Researcher: A tryptophan on a strand, in a patch crowded with acidic residues, marks this site on MT2299, an uncharacterized Mycobacterium tuberculosis protein.

The target sequence is: MPIATVCTWPAETEGGSTVVAADHASNYARKLGIQRDQLIQEWGWDEDTDDDIRAAIEEACGGELLDEDTDEVIDVVLLWWRDGDGDLVDTLMDAIGPLAEDGVIWVVTPKTGQPGHVLPAEIAEAAPTAGLMPTSSVNLGNWSASRLVQPKSRAGKR

The starting nanobody is: QVQLQESGGGLVQAGGSLRLSCTTSGRTDSLAIMSWFRQAPGEEREFVGAIRWGTDSTYYADSVKGRFTISRDNAKNTFYLQMNSLKTEDTAVYYCAARNFFSGKFRESRYRYWGQGTQVTVSS

Predicted starting complex, target first:
Amino acid sequence: MPIATVCTWPAETEGGSTVVAADHASNYARKLGIQRDQLIQEWGWDEDTDDDIRAAIEEACGGELLDEDTDEVIDVVLLWWRDGDGDLVDTLMDAIGPLAEDGVIWVVTPKTGQPGHVLPAEIAEAAPTAGLMPTSSVNLGNWSASRLVQPKSRAGKR
Amino acid sequence: QVQLQESGGGLVQAGGSLRLSCTTSGRTDSLAIMSWFRQAPGEEREFVGAIRWGTDSTYYADSVKGRFTISRDNAKNTFYLQMNSLKTEDTAVYYCAARNFFSGKFRESRYRYWGQGTQVTVSS
Repeated sequence: MPIATVCTWPAETEGGSTVVAADHASNYARKLGIQRDQLIQEWGWDEDTDDDIRAAIEEACGGELLDEDTDEVIDVVLLWWRDGDGDLVDTLMDAIGPLAEDGVIWVVTPKTGQPGHVLPAEIAEAAPTAGLMPTSSVNLGNWSASRLVQPKSRAGKR
Repeated sequence: QVQLQESGGGLVQAGGSLRLSCTTSGRTDSLAIMSWFRQAPGEEREFVGAIRWGTDSTYYADSVKGRFTISRDNAKNTFYLQMNSLKTEDTAVYYCAARNFFSGKFRESRYRYWGQGTQVTVSS
């Protein structure tokens, strides 16, 4: 009697719960590293923004997204950006103003095949001119999100 | 460095029409949206309408929908506000304004460039 049990590859995943959670709003927030009580400011909203992404972020941080005119120190700037939306470098420089020193800017752009698409490489190329370092990108449905941070002032200081 | 100049204000009777112009100059290729705001004496400045630079999509405040139309003439670097069926409540200083990124929320604090304003007076 052979006991050759075929090990299925997904046995080490947390099963359907993990897959279901990956398809729900909490996975968007997890990919973006959103934490409870972070202040998150939204720039570039329009009717084409993804309400599921927005809702996931609000649920994870426990608050509403703040308007672009909010007078607060911001942990995360969420910038919706489409081709033709203006001057990206100038806008990033403006967004740095309210940003906490360890804060993050996520530039969220439509994927190829969507109206107004912008490649993550274009964001990464523009970021240094605004004084920001690109670190990663993630997929959020029909959108890509590019992570930008300020250079650390202590490391490598001359 | 964008400069905006309004023109076309004046006195008009209720029910009449007036066309305002906003001429742009300088580095206009960095702009995303042009908007009209207005301010009556003793009131806060309020959004009137906007035109998106790339698509020419237009947006209007509820108080002016159906009466006001925004358009542009690329050859003259000019945007227009056509105001029809004017009411005494439309009396205000009208400003054109522009900013370097698009947002559908039209918060005036994010507009980088402003004109000097043009007075529109609607008499009954």

Modeller: The structures and binding effects here are all computed, and none has been tested experimentally. Numbering is sequential along each chain, with no antibody scheme. Mutated residues are always the binder's, and their contact partners are the target's.

Researcher: The first step, in the CDR3 loop, changes phenylalanine 101 to tyrosine and lysine 105 to arginine. Phe101 rests against Trp43, Glu68, Trp81 and Thr91, and Lys105 salt-bridges Glu42. Beneficial, detrimental or neutral?

Modeller: Predicted to be slightly beneficial, so both are kept. Tyr101 hydrogen-bonds to Glu68 and Arg105 retains the bridge, though binder Arg99 loses its own to Glu68. The hydroxyl may help, but neither mutation is isolated.

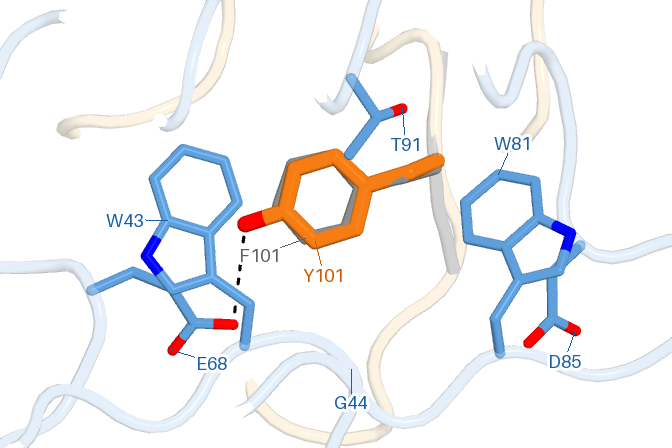
Phenylalanine 101 to tyrosine near Trp43, Glu68 and Trp81, with the old side chain gray, the new one orange and target residues blue. Only one of the repeated predictions is pictured each time, with dashes for its possible hydrogen bonds; a bond that most other predictions lack is treated as absent in the text.

Researcher: Next is arginine 107 to lysine. This CDR3 arginine pairs with Asp67 and touches Asp69. Is that better, worse or the same as the best design so far?

Modeller: About the same in the predictions, and not kept. Lysine makes both contacts, suggesting either positive side chain serves.

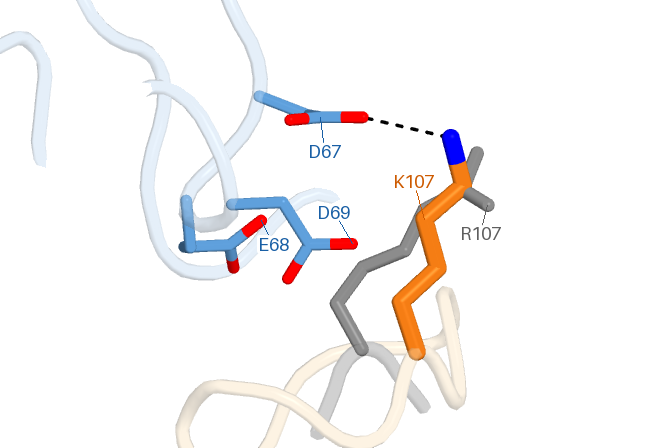
Arginine 107 to lysine beside target Asp67, Glu68 and Asp69.

Researcher: Arg110 in CDR3 lies against Trp43 and Glu68, bonding to the latter's backbone. What's arginine 110 to leucine likely to do to binding?

Modeller: Likely nothing, by the modelling, so it is set aside. Leucine touches Glu68 and Asp69, while binder Arg107 gains a bridge to Asp69, perhaps offsetting the lost bond.

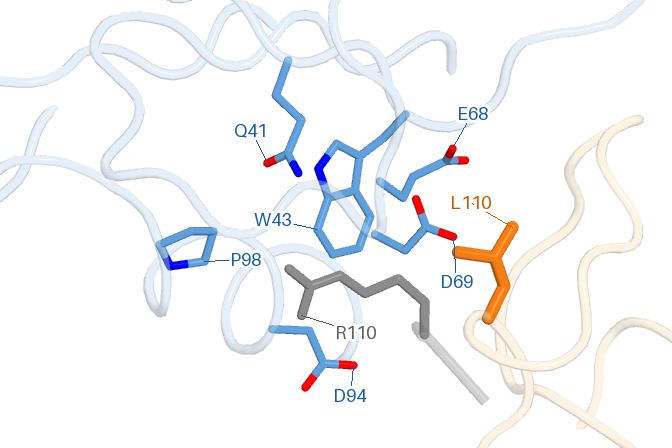
Arginine 110 to leucine near target Trp43, Glu68 and Asp69.

Researcher: Arg112 in CDR3 forms salt bridges with Asp90 and Asp94. How does binding shift, if at all, with arginine 112 to tyrosine?

Modeller: Predicted binding shifts downward, so arginine stays. Tyrosine only grazes Asp94, and binder Asn100 loses bonds to Asp87 and Asp90. A neutral ring seems a poor partner for two carboxylates.

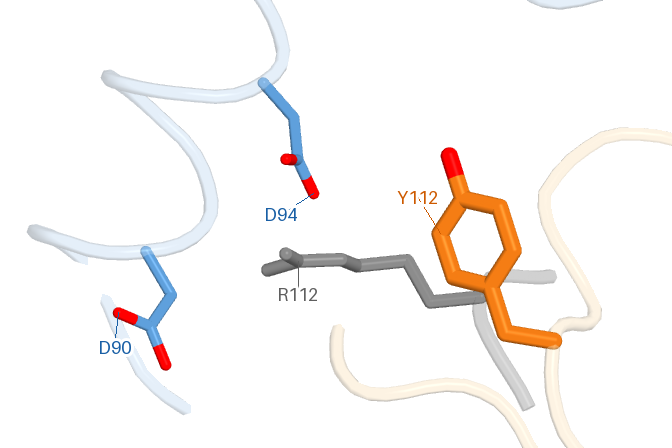
Arginine 112 to tyrosine beside target Asp90 and Asp94.

Researcher: Ala32 in CDR1 brushes Asp85 and Gly86, and Arg110 still meets Trp43 and Glu68. With alanine 32 to tyrosine and arginine 110 to glutamate, is the binder less sticky?

Modeller: Yes, far less sticky as modelled, and both are dropped. Tyr32 finds no lasting contact, and Glu110 sits against Glu68. Charge repulsion is plausible, though the tyrosine's bulk could also contribute.

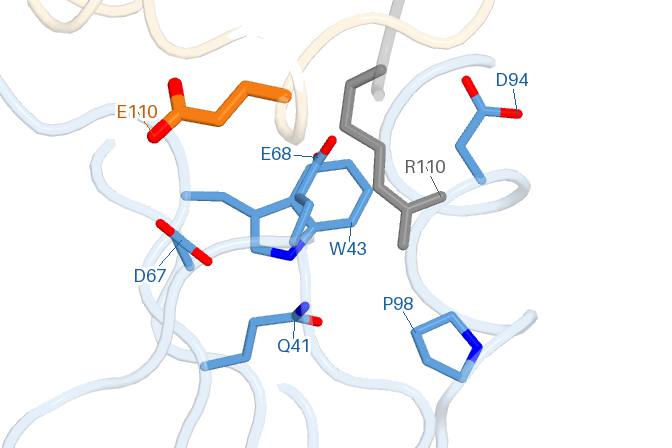
Arginine 110 to glutamate near target Trp43, Asp67 and Glu68.

Researcher: Take tyrosine 101 to threonine with arginine 112 to asparagine. Tyr101 contacts Trp43, Trp81, Thr91 and Glu68, while Arg112 bridges Asp90 and Asp94. Is the pair beneficial, detrimental or neutral?

Modeller: Strongly detrimental in the predictions, and discarded. No reliable pose emerges, so new contacts are unknown. Losing both the ring and the charge probably removes too much support.

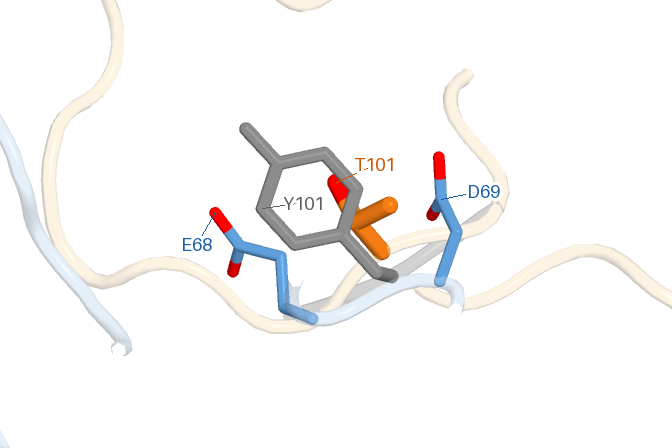
Tyrosine 101 to threonine with target Glu68 and Asp69, the old binder overlaid on the new pose.

Researcher: Gly104 in CDR3 bonds backbone to backbone with Trp45, and Arg107 pairs with Asp67. Is glycine 104 to proline with arginine 107 to glycine better, worse or the same?

Modeller: Predicted to be far worse, so neither stays. The binder cannot be placed with confidence. Proline lacks an amide hydrogen and restricts the backbone, while glycine at 107 removes a charge. Either could be responsible.

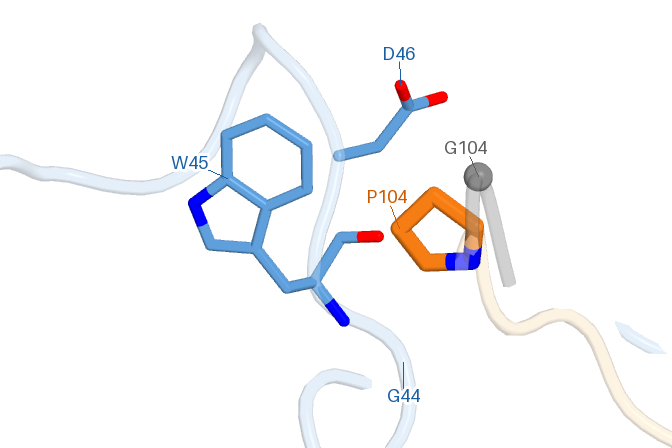
Glycine 104 to proline beside target Gly44, Trp45 and Asp46.

Researcher: Now arginine 107 to lysine and arginine 110 to leucine come together. The first arginine contacts Asp67 and Asp69, the second Trp43 and Glu68. What's the likely effect?

Modeller: Likely a slight enhancement of predicted binding, and both are carried forward. Lys107 bridges both aspartates, and Leu110 lies against Glu68 and Asp69. Each was neutral alone, so the small gain seems to need the combination.

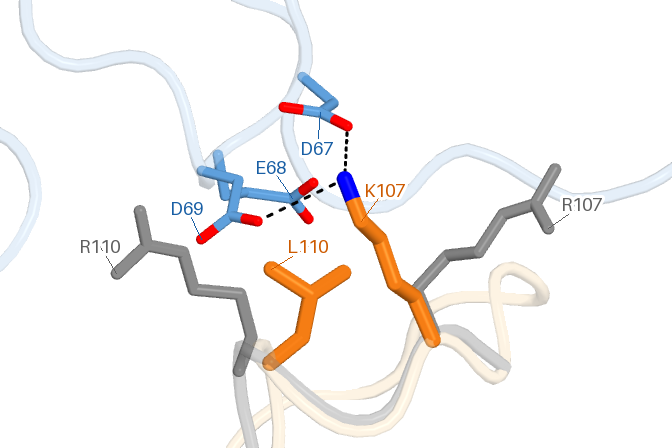
Arginine 107 to lysine and arginine 110 to leucine by target Asp67, Glu68 and Asp69, the old binder overlaid on the new pose.

Researcher: Ala32 still only skims Asp85 and Gly86. Does alanine 32 to glycine shift binding?

Modeller: It shifts upward in the predictions, so glycine is kept. Its own contacts stay marginal, but binder Ser30 now rests against Asp87. Extra backbone freedom may let CDR1 settle more comfortably.

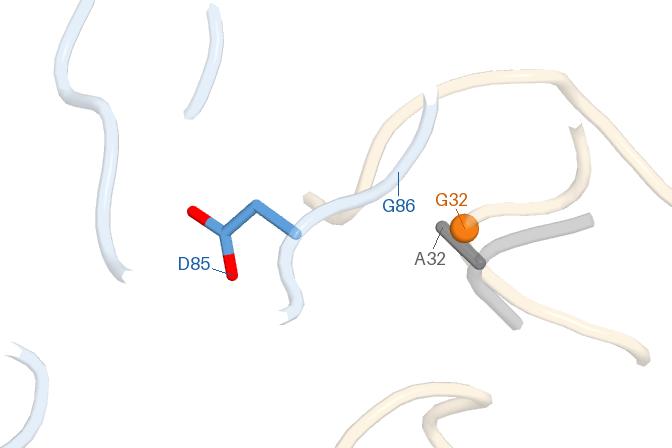
Alanine 32 to glycine near target Asp85 and Gly86.

Researcher: Ser30 in CDR1 touches Asp87, and Asn100 in CDR3 bonds to Asp94 and the Asp87 backbone. Do serine 30 to aspartate and asparagine 100 to serine make the binder less sticky?

Modeller: No, about equally sticky as computed, and neither is adopted. Both new residues bond to the Asp87 backbone, and Ser100 trades Asp94 for bonds to Thr91. Placing an acid beside Asp87 may cancel any gain.

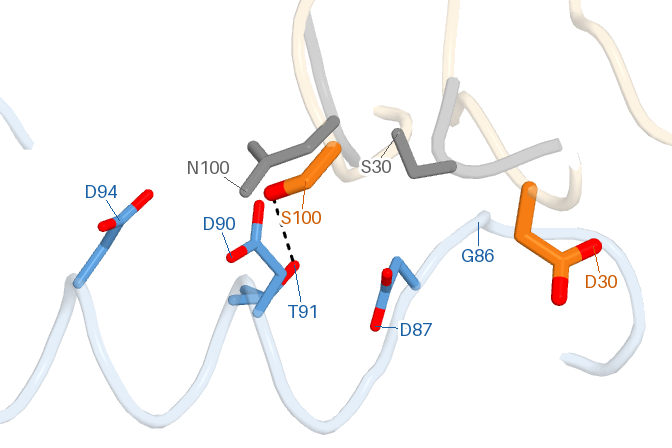
Serine 30 to aspartate and asparagine 100 to serine near target Asp87, Thr91 and Asp94.

Researcher: Neither Met34 in CDR1 nor Asp56 in CDR2 consistently touches the target. Which label fits methionine 34 to valine with aspartate 56 to glycine: beneficial, detrimental or neutral?

Modeller: Neutral, by prediction, so the pair is left out. Neither replacement engages the target, which probably explains it.

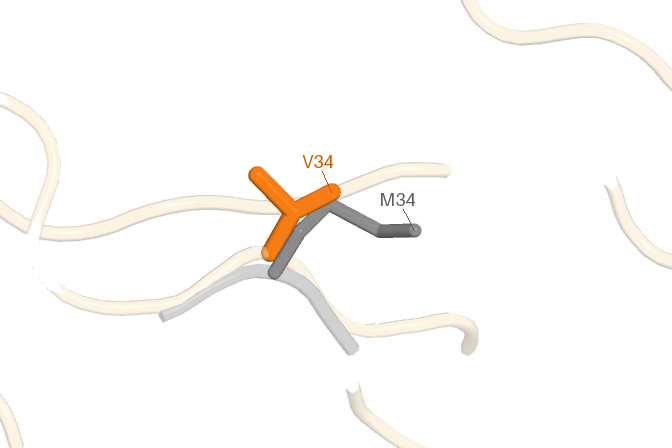
Methionine 34 to valine, with no target residue close enough to draw.

Researcher: Leu110 leans on Glu68 and Asp69. Is reverting leucine 110 to arginine better, worse or the same?

Modeller: Worse as modelled, so leucine remains. Arginine regains Trp43 and the Glu68 backbone bond, but binder Lys107 loses its bridge to Asp69, and binder Arg27 its bridge to Asp87. Those losses may outweigh the local gains.

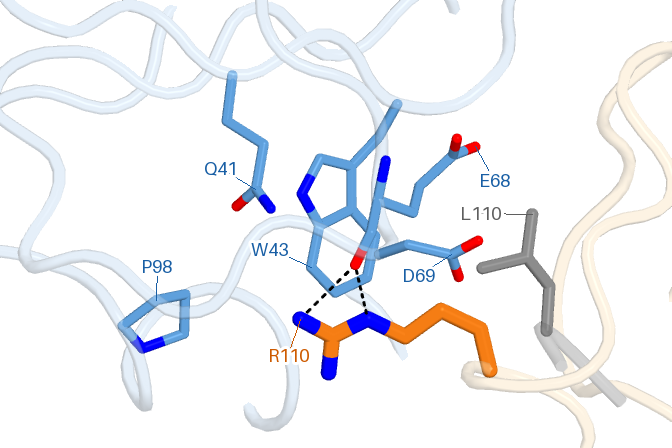
Leucine 110 to arginine near target Trp43, Glu68 and Asp69.

Researcher: What's methionine 34 to valine likely to do alongside threonine 55 to aspartate in CDR2? Neither old residue holds a target contact.

Modeller: It is expected to enhance binding, and both join the best design so far. Neither new residue holds a contact either, but binder Arg52 now reaches Gly84 and the Asp83 backbone, and no longer sits near the positive target Arg82. The effect may be indirect, and it cannot be assigned to one mutation.

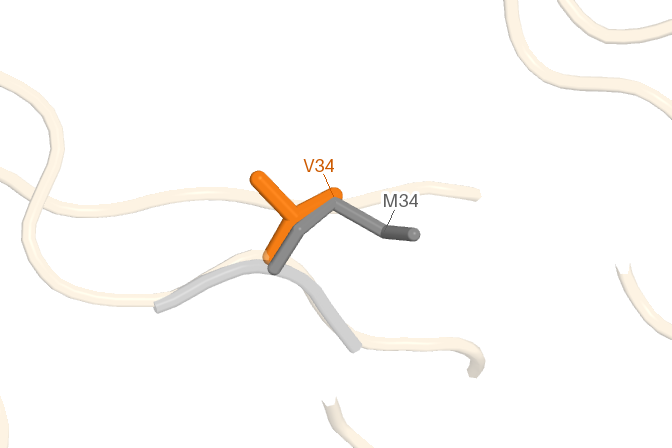
Methionine 34 to valine, with no target residue within drawing range.

Researcher: Asn100 bonds to Asp87 and Asp94, and Tyr101 nestles among Trp43, Gly44, Glu68, Trp81 and Thr91. How does binding shift, if at all, with asparagine 100 to proline and tyrosine 101 to glycine?

Modeller: Sharply downward in the predictions, so both are rejected. There is no trustworthy pose to inspect. Proline may disrupt the backbone pairing, and glycine probably leaves the ring's space empty.

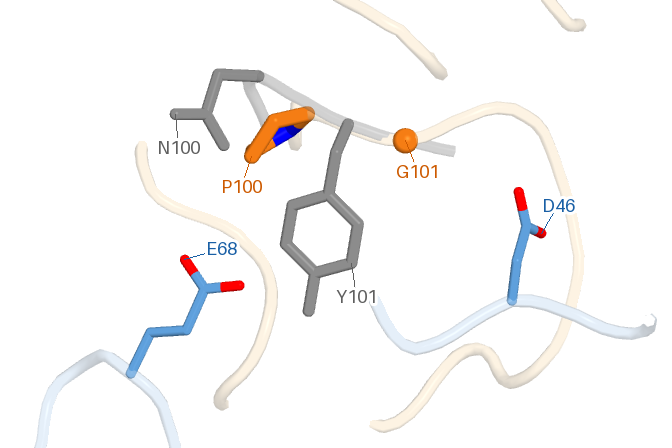
Asparagine 100 to proline and tyrosine 101 to glycine with target Asp46 and Glu68, the old binder overlaid on the new pose.

Researcher: Tyr101 also hydrogen-bonds to Glu68, and Lys107 bridges Asp67 and Asp69. With tyrosine 101 to phenylalanine and lysine 107 to arginine, is the binder less sticky?

Modeller: Yes, predicted to be less sticky, so neither is kept. Phe101 loses Glu68, while Arg107 holds both bridges. The missing contact may matter, but the two effects are not separated.

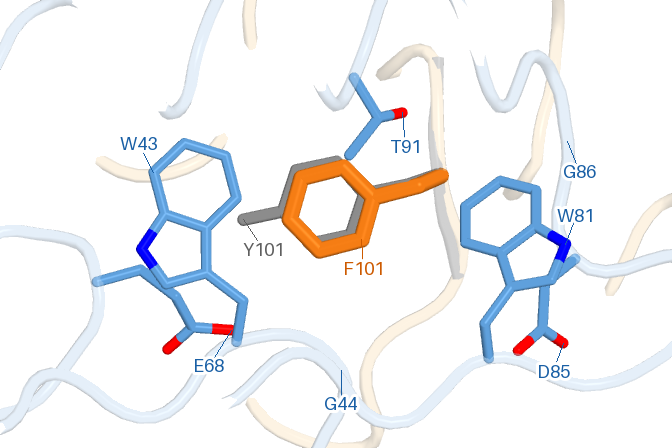
Tyrosine 101 to phenylalanine among target Trp43, Glu68, Trp81 and Thr91.

Researcher: Arg105 pairs with Glu42 and lies on Trp45 near target Arg54, while Leu110 touches Glu68 and Asp69. Is arginine 105 to lysine with leucine 110 to arginine beneficial, detrimental or neutral?

Modeller: Computed as neutral, and not adopted. Lys105 adds a bridge to Asp67, and Arg110 recovers Trp43 and the Glu68 backbone bond. Since arginine at 110 scored poorly on its own earlier, the extra bridge may be compensating.

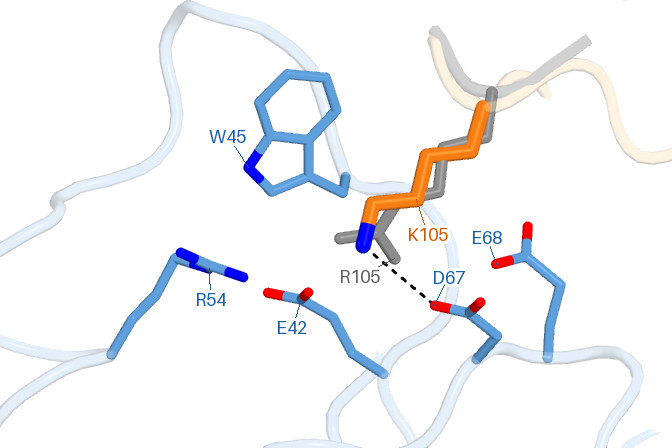
Arginine 105 to lysine near target Glu42, Trp45, Arg54 and Asp67.

Researcher: Trp53 in CDR2 has no stable contact, and Tyr101 still sits by the target's tryptophans, bonded to Glu68. Is tryptophan 53 to leucine with tyrosine 101 to phenylalanine better, worse or the same?

Modeller: About the same in the predictions, so nothing changes. Leu53 finds no partner, and Phe101 keeps all the packing, including Glu68, without the hydrogen bond. That suggests the ring matters more than its hydroxyl.

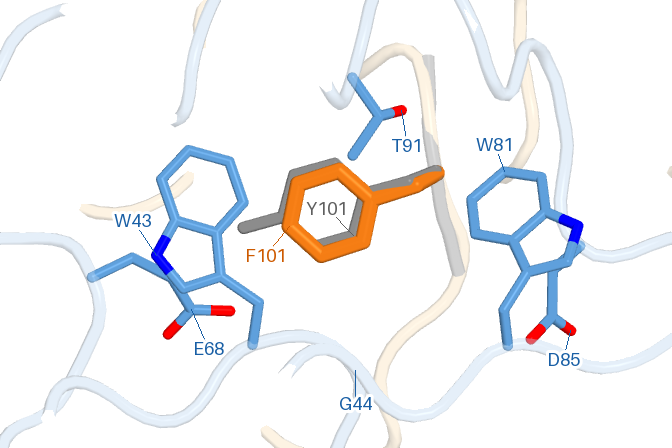
Tyrosine 101 to phenylalanine beside target Trp43, Gly44, Glu68 and Trp81.

Researcher: In CDR3, Phe102 touches Asp46 and pairs backbones with Asp85, while Ser103 touches Gly44 and bonds to the Trp45 backbone. What are phenylalanine 102 to tyrosine and serine 103 to leucine likely to do?

Modeller: They are expected to diminish binding greatly, and both are dropped. The pose changes, putting Tyr102 against Gly86 and Asp87, and Leu103 against Trp81. Leucine may not fit where serine hugged the backbone, though the tyrosine could share the blame.

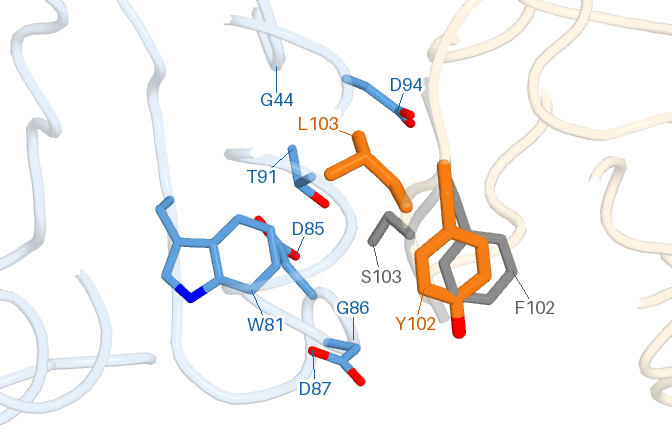
Phenylalanine 102 to tyrosine and serine 103 to leucine near target Trp81, Gly86 and Asp87, the old binder overlaid on the new pose.

Researcher: Which design comes out best overall?

Modeller: The one carrying Gly32, Val34, Asp55, Tyr101, Arg105, Lys107 and Leu110. It is predicted to bind far better than the start, with a confidently modelled interface.

Its sequence is: QVQLQESGGGLVQAGGSLRLSCTTSGRTDSLGIVSWFRQAPGEEREFVGAIRWGDDSTYYADSVKGRFTISRDNAKNTFYLQMNSLKTEDTAVYYCAARNYFSGRFKESLYRYWGQGTQVTVSS

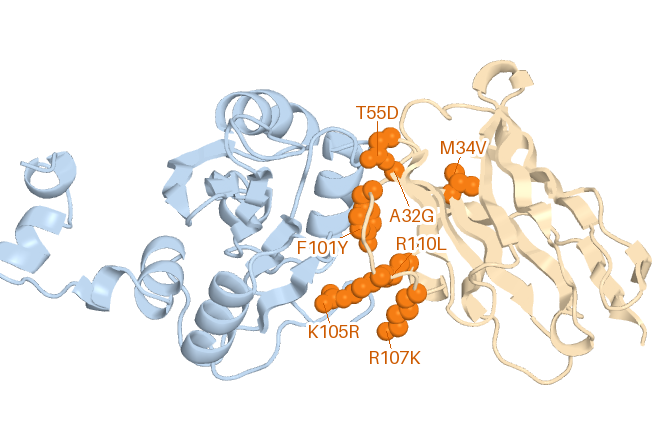
The final complex, with the target pale blue, the binder pale orange and side chains that differ from the start as orange spheres.

Researcher: So what does this target want from a binder?

Modeller: The predictions favor a CDR3 with an aromatic ring at 101 against target Trp43 and Trp81. Around it, binder Asn100, Phe102 and Gly104 pair backbones with target Asp87, Asp85 and Trp45, with a small serine at 103.

They also favor positive side chains facing the acids: binder 105 at Glu42, 107 at Asp67 and Asp69, and 112 at Asp94, supported by binder Arg27 at Asp87 and Arg52 at Asp85. Leucine at 110 does well alongside lysine at 107. Glycine at 32 helps, as does Val34 paired with Asp55, despite little direct contact.

They disfavor trading away the charge at 112, and combinations that strip the ring from 101, put proline at 100 or 104, add bulk at 32 or at 102 and 103, or set an acid at 110 against target Glu68.